Target, antibiotic biosynthesis monooxygenase: MMTIVTHVHLREGAERDWDAAMRTRLSAARKASGWVGGQLLRPADKPDRRVIVGTWRARANWEAWHHDPQFTETRQRLDGLESAPAEHWWHDVVLDVRKASTPPPPSSKSPSKRRAKGKTKSPRRSSA

Starting antibody Fv, numbered sequentially along each chain: VH: QVQLVQSGAEVKKPGSSVKVSCKASGYTFDSSAIHWVRQAPGQGLEWMGIIFPPADIAYYNQRFKGRVTITADESTSTAYMELSSLRSEDTAVYYCARTEFEDPDGFYWGQGTLVTVSS VL: DIVMTQTPLSLSVTPGQPASISCRSSQSFSYSYGGSELHWYLQKPGQSPQLLIYKVSTRGSGVPDRFSGSGSGTDFTLKISRVEAEDVGVYYCMQLLNSQKTFGQGTKLEIK

Backbone model:
């Protein structure tokens, strides 16, 4: 399993439009192959910031998602709404602990530990 | 060193199908995507589709209207492209190309496979 | 589908002189912060294509610094500051910004 944490800086006044477009994208992602779960977060003291936490079964599922028409369709809606390049951090999930209503992860499959912190800080998806 | 080795040239009749293989060596399919691209004689490049082998997810150029099927076998590190209902216009060199996420150094092309469609 | 139009389709260059190839898209690709998934490939005579420029302006591995890419929106340019004999071949731009990837028609570069 891989968890991506994405830090986003919004342009002033873009919050409503960005949140609507991202809500559409995340609703579509729920149906994508390999999606496990995710959260859209707003830092309590930073209304112009967003954090996206997305967990995928494998990195390849996340990569494939970026080629899905439902992802690419929302890309145009997000254009011009961010004030800085987004920062992405890719993580292998070492431990996933949740309430009993969450299915346990497969016991025989551990995430590969590759490019945890240093390499995954690349702002590839950010505009420049 | 990563290499992509494709199956040999084929001669096909109109209406038949062809399946081209693309074997990766030096690395596994664990983080790469495989594109399929063709080039008719004297013509430019045409994108056919992409597969993400660990996820077993493929996307296709809609111009082929479902005639293309792209698959992969992780156990043999081999990708396949099958083109059905062949026409003379499908005569081309067919390439596979590997790409890596966020790594331009991970781009590799196969040697190409000539497919000739003639009566 | 997004049509990628290259100009010129052919050019003949004296060694040591500059060359410039344009790639124009039928749709704007002004995605967040101007980044575009547009690549340039070179196909040398008798060879498979090879990556030249990644994401508009980043050179691929082993690509000489005489190659540069630029552009945004609908207009993208590949420049060669000093053409060498080894630069002979056909240059293609490719967009990967939507689900339907497309190449330009190609630009054949020859040496005078």

All structures and binding outcomes here are computed predictions, not measurements.

## Variant 1

Problem: If light Ser99 were changed to Gly, would the binder lose grip on the target?

Solution: Yes, its predicted grip loosens. Serine rests against target Pro69, while glycine yields no reliable pose. Lost packing or a floppier loop may be responsible. The starting design remains the running best.

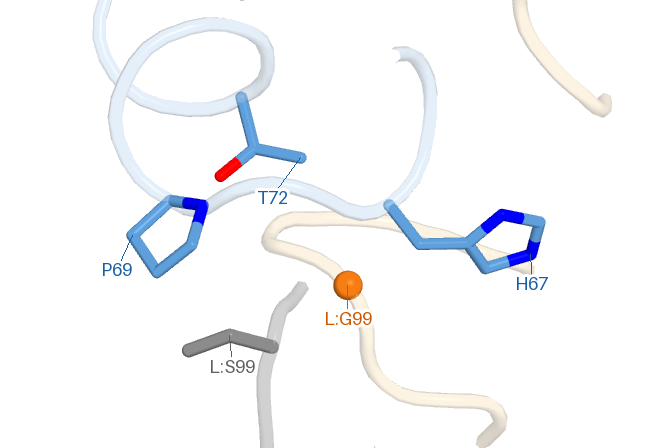
Light Ser99 (gray) to Gly (orange), with target His67, Pro69 and Thr72 (blue). Dashes in these pictures mark polar contacts in a single prediction; the text counts only contacts that most of the models share.

## Variant 2

Problem: If heavy Ile57 were changed to Arg, would binding suffer?

Solution: Yes, predicted binding suffers badly. Isoleucine lies against target Ser33 and Ala64; with arginine, the complex cannot be modelled confidently. These small residues probably accommodate a long, charged neighbour poorly. Isoleucine stays.

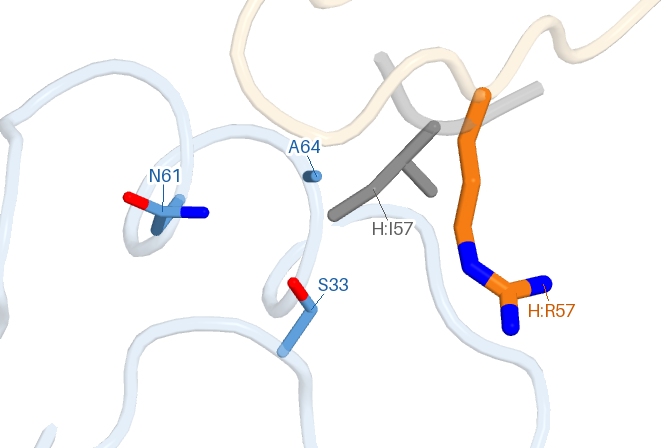
Heavy Ile57 to Arg, with target Ser33, Asn61 and Ala64.

## Variant 3

Problem: In what direction, if any, would heavy Phe101 to Tyr move binding?

Solution: Predicted binding stays roughly put. Both rings contact target Trp62 and Glu63. In a shifted pose, tyrosine gives up target Arg59, Trp90 and Arg124 at little apparent cost. Phenylalanine stays.

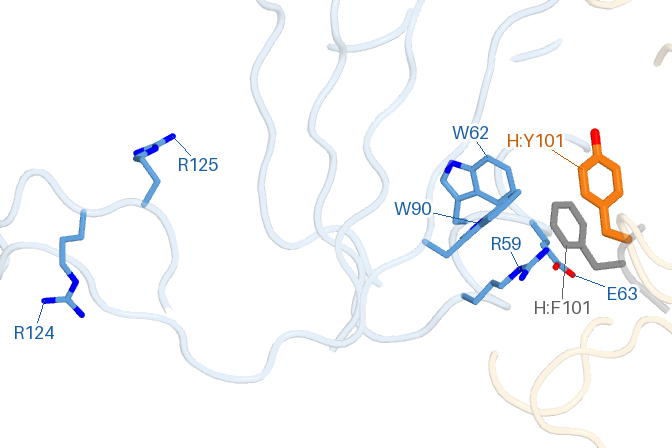
Heavy Phe101 to Tyr, with target Arg59, Trp62, Glu63 and Trp90.

## Variant 4

Problem: After heavy Phe29 to Ser, how well does this binder bind?

Solution: Better than before, by prediction. The pose moves, but neither residue steadily touches the target, so contacts do not explain the gain. This variant becomes the running best.

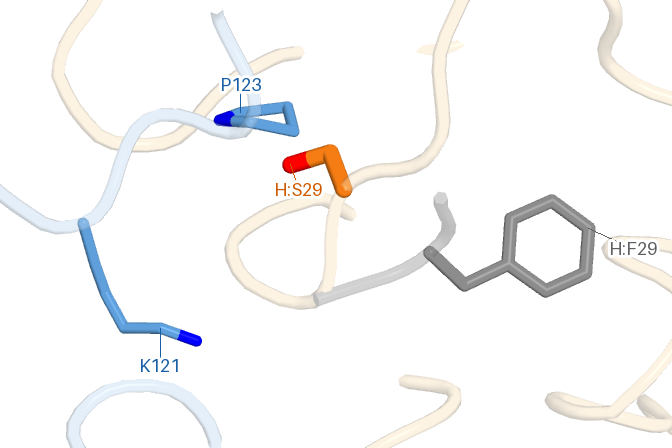
Heavy Phe29 to Ser, the old binder overlaid on the new pose, with target Lys121 and Pro123.

## Variant 5

Problem: Does the heavy Ser31 to Asp variant bind less or more avidly than the running best?

Solution: About equally avidly, as modelled. Serine has no lasting contact, and in the shifted pose aspartate only grazes target Arg59 and Ser112, forming no salt bridge. Serine stays.

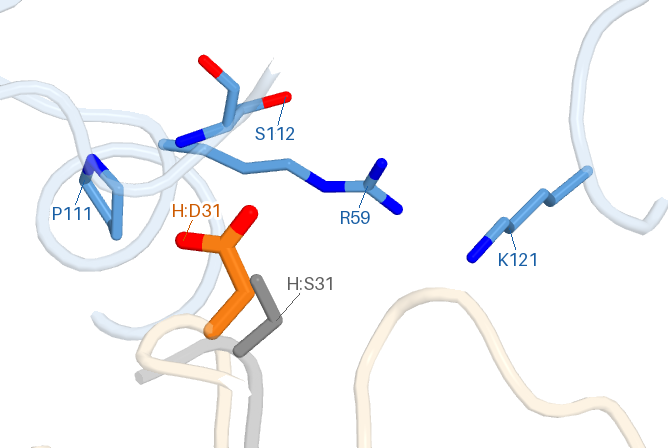
Heavy Ser31 to Asp, with target Arg59 and Ser112.

## Variant 6

Problem: Would heavy Phe52 to Trp loosen the binder's grip?

Solution: Yes, the predicted grip loosens greatly. Phenylalanine sits against target Glu63, Ala64 and His67. Tryptophan gives no dependable pose, suggesting that its larger ring does not fit against this helix. Phenylalanine stays.

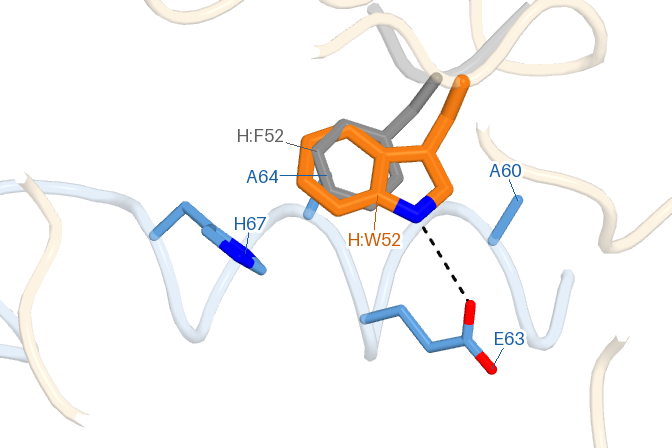
Heavy Phe52 to Trp, with target Glu63, Ala64 and His67.

## Variant 7

Problem: If light Leu97 were changed to His, would binding suffer?

Solution: No, it is predicted to hold about steady. Leucine's packing against target Arg75 goes, but the hydrogen bond to it survives, being made by the binder's backbone. The pose shifts, bringing heavy Tyr59 against target Pro69. Leucine stays.

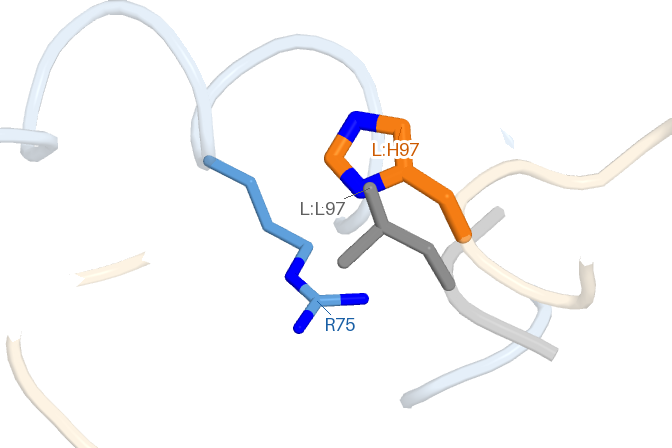
Light Leu97 to His, with target Arg75.

## Variant 8

Problem: In what direction, if any, would heavy Pro54 to Ala, light Leu97 to Arg, light Asn98 to Ser and light Lys101 to His together move binding?

Solution: Upward, in the prediction. Light Arg97 retains the contacts with target Arg75 and adds a salt bridge to target Asp79, perhaps outweighing repulsion between the arginines. Light His101, like lysine, hydrogen-bonds to target His67, which heavy Ile50 also meets in the shifted pose.

The smaller heavy Ala54 and light Ser98 merely brush target Ala60 and Thr72, respectively, where their predecessors pack. No substitution can be credited alone, and all four enter the running best.

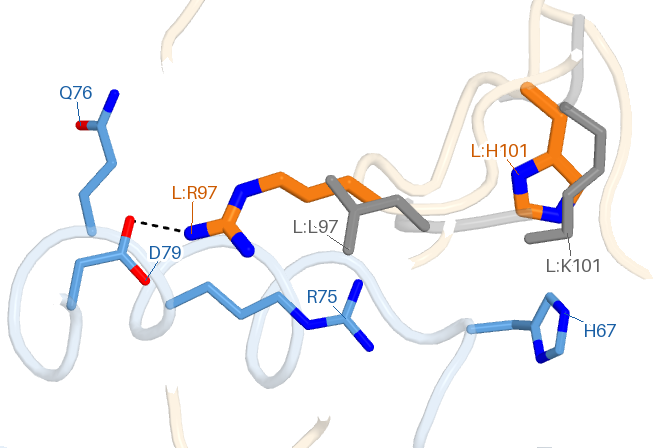
Light Leu97 to Arg and light Lys101 to His, with target His67, Arg75 and Asp79.

## Variant 9

Problem: After light Gly34 to Asp, how well does this binder bind?

Solution: It is expected to bind better. Glycine makes no steady contact, whereas aspartate pairs its negative charge with target Arg75. Heavy Glu102 also gains a salt bridge to target Arg59. This becomes the running best.

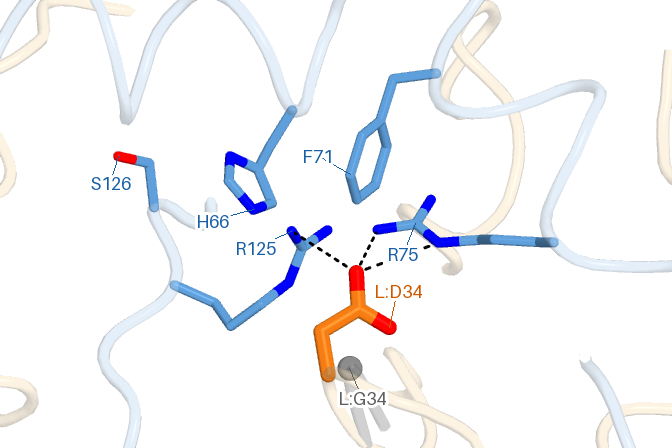
Light Gly34 to Asp, with target His66, Phe71 and Arg75.

## Variant 10

Problem: Made in the current running best, does heavy Phe101 to Tyr give less or more avid binding?

Solution: Less avid, by prediction. Phenylalanine now contacts target Arg59, Ala60 and Glu63, its backbone hydrogen-bonding to Arg59. Tyrosine loses that bond and settles against target Trp62, Glu63 and Trp90. Despite some new contacts elsewhere, the heavy Glu102 salt bridge and light His101 hydrogen bond also vanish. The once harmless hydroxyl seemingly has more to disturb in this pose. Phenylalanine stays.

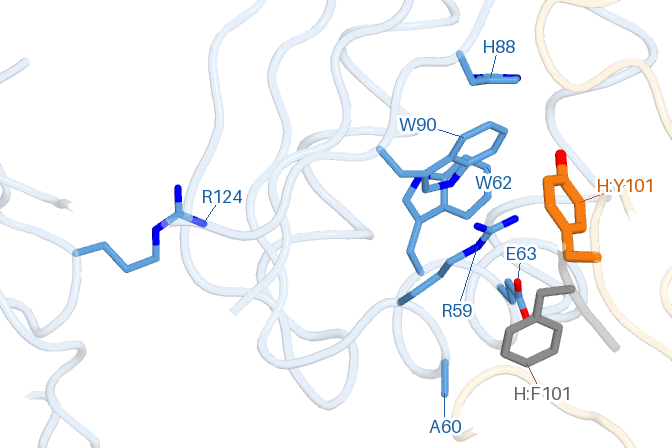
Heavy Phe101 to Tyr, with target Arg59, Ala60, Trp62, Glu63 and Trp90.

## Variant 11

Problem: Would a variant combining heavy Phe52 to Ser, heavy Ala54 to His, light Ser30 to His and light Leu96 to Ser lose grip?

Solution: Yes, its computed grip loosens sharply. Heavy Ser52 loses the ring's packing, and light His30 loses serine's hydrogen bond to target Asp79. Heavy His54 presses against target Ala60, while light Ser96 preserves a backbone hydrogen bond to target Arg75. As the pose moves, heavy Tyr59 leaves target Ala64. Blame cannot be apportioned, and none is kept.

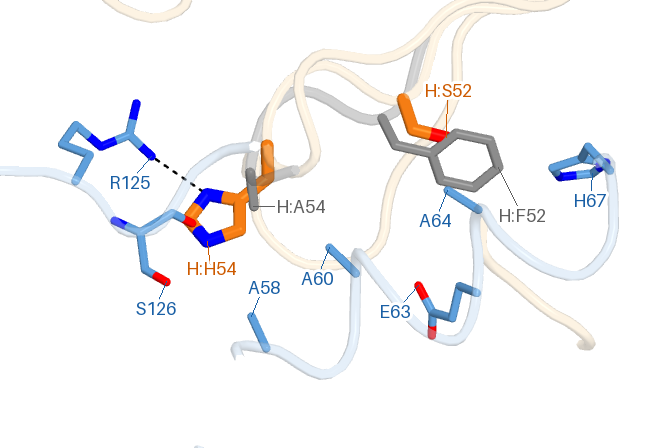
Heavy Phe52 to Ser and heavy Ala54 to His, with target Ala60, Glu63, Ala64 and His67.

## Variant 12

Problem: If heavy Ala54 were changed to Val, would binding suffer?

Solution: Yes, modelled binding suffers. Valine meets target Ala60 more fully than alanine, but the pose shifts. Light Tyr33 and Asp34 gain packing, while the heavy Glu102 salt bridge and light His101 hydrogen bond break. The branched side chain may push the interface out of alignment. Alanine stays.

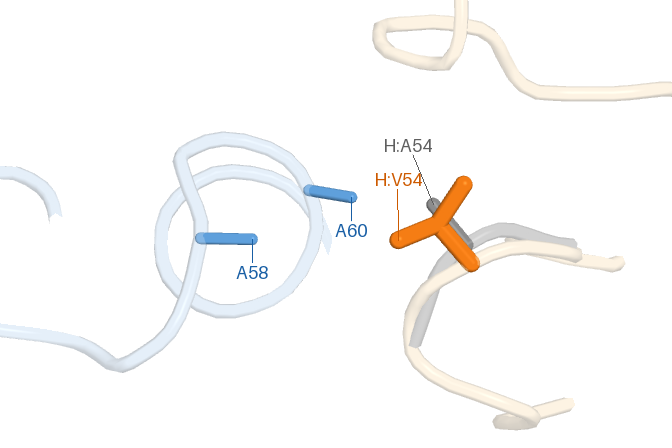
Heavy Ala54 to Val, with target Ala58 and Ala60.

## Variant 13

Problem: In what direction, if any, would heavy Glu100 to Thr move binding?

Solution: Predicted binding hardly moves. Although this position lies in CDR-H3, neither side chain steadily engages the target. Glutamate stays.

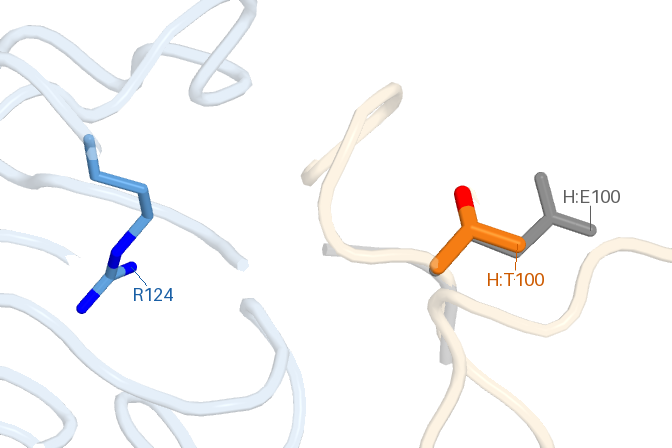
Heavy Glu100 to Thr, with target Arg124.

## Variant 14

Problem: After light Asp34 to Ile, how well does this binder bind?

Solution: Less well, as computed. Isoleucine trades the salt bridge with target Arg75 for packing against target His66, and the altered pose also loses the heavy Glu102 bridge. Aspartate outperforms both glycine and isoleucine, suggesting that charge matters here, and it stays.

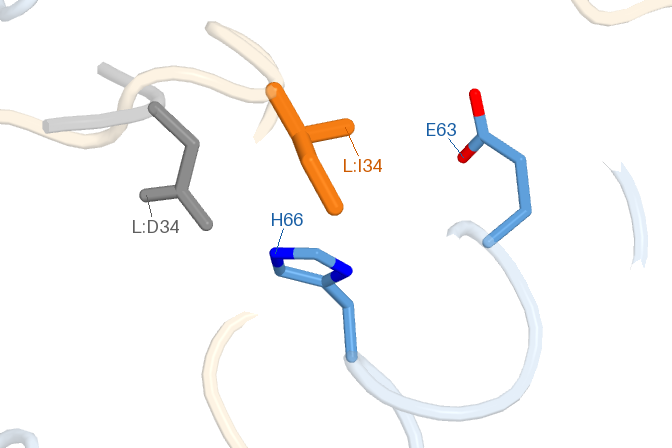
Light Asp34 to Ile, the old binder overlaid on the new pose, with target Glu63 and His66.

## Variant 15

Problem: Does the light Met94 to Ile variant bind less or more avidly than the running best?

Solution: About equally avidly, by prediction. Neither residue holds a target contact. Light Tyr33 gains packing against target Met22, while the heavy Glu102 bridge and light His101's contacts with target His67 disappear, so these are apparently not indispensable. Methionine stays.

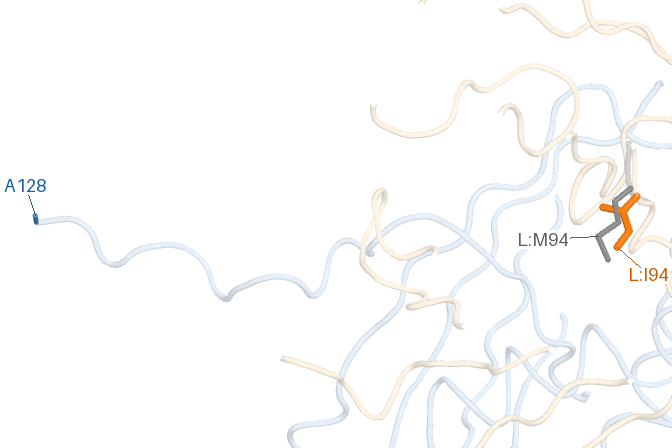
Light Met94 to Ile, with target Ala128.

## Variant 16

Problem: Would heavy Tyr59 to Ser loosen the binder's grip?

Solution: Yes, the predicted grip loosens severely. Tyrosine hydrogen-bonds to the backbone of target Ala64 and lies across that residue, His67 and Asp68. Serine, probably too short to do either job, only skims target His67. The pose shifts and the heavy Glu102 bridge breaks. Tyrosine stays.

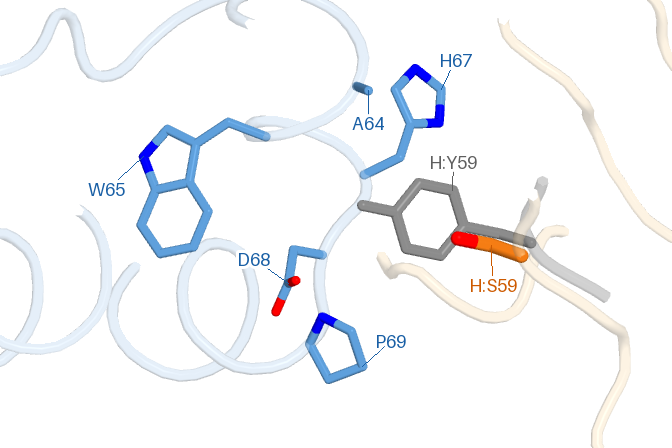
Heavy Tyr59 to Ser, with target Ala64, His67 and Asp68.

## What the predictions favor

The overall best is variant 9: VH: QVQLVQSGAEVKKPGSSVKVSCKASGYTSDSSAIHWVRQAPGQGLEWMGIIFPAADIAYYNQRFKGRVTITADESTSTAYMELSSLRSEDTAVYYCARTEFEDPDGFYWGQGTLVTVSS VL: DIVMTQTPLSLSVTPGQPASISCRSSQSFSYSYDGSELHWYLQKPGQSPQLLIYKVSTRGSGVPDRFSGSGSGTDFTLKISRVEAEDVGVYYCMQLRSSQHTFGQGTKLEIK

It carries heavy Phe29 to Ser and Pro54 to Ala, with light Gly34 to Asp, Leu97 to Arg, Asn98 to Ser and Lys101 to His. It is predicted to bind far better than the start, with moderate confidence in the modelled interface.

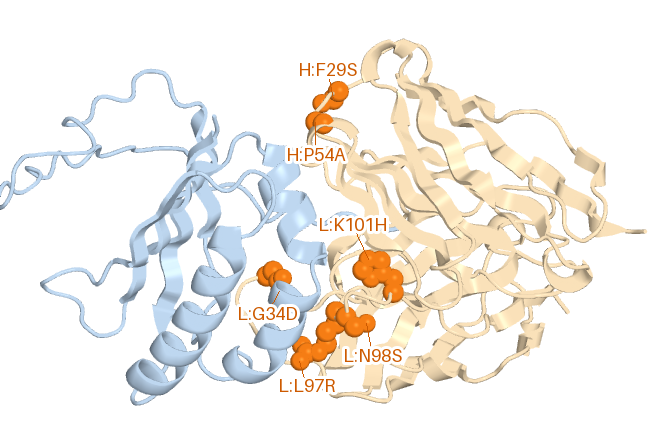
The final complex, target pale blue and binder pale orange, with substituted side chains as orange spheres.

Along the target surface from Arg59 to Asp68, the predictions favor closely fitted aromatic and hydrophobic side chains: heavy Phe52, Ile57, Tyr59 and Phe101, with a small alanine at heavy 54. Around target Arg75 and Asp79 they favor complementary charges, most clearly light Asp34; light Arg97 is supported only as part of a group. They also prefer light Ser99 against target Pro69 and, for unexplained reasons, heavy Ser29.

They disfavor extra bulk at heavy 52 or 54, arginine at heavy 57, loss of the ring at heavy 59, glycine at light 99, an uncharged residue at light 34 and, in the final pose, tyrosine at heavy 101.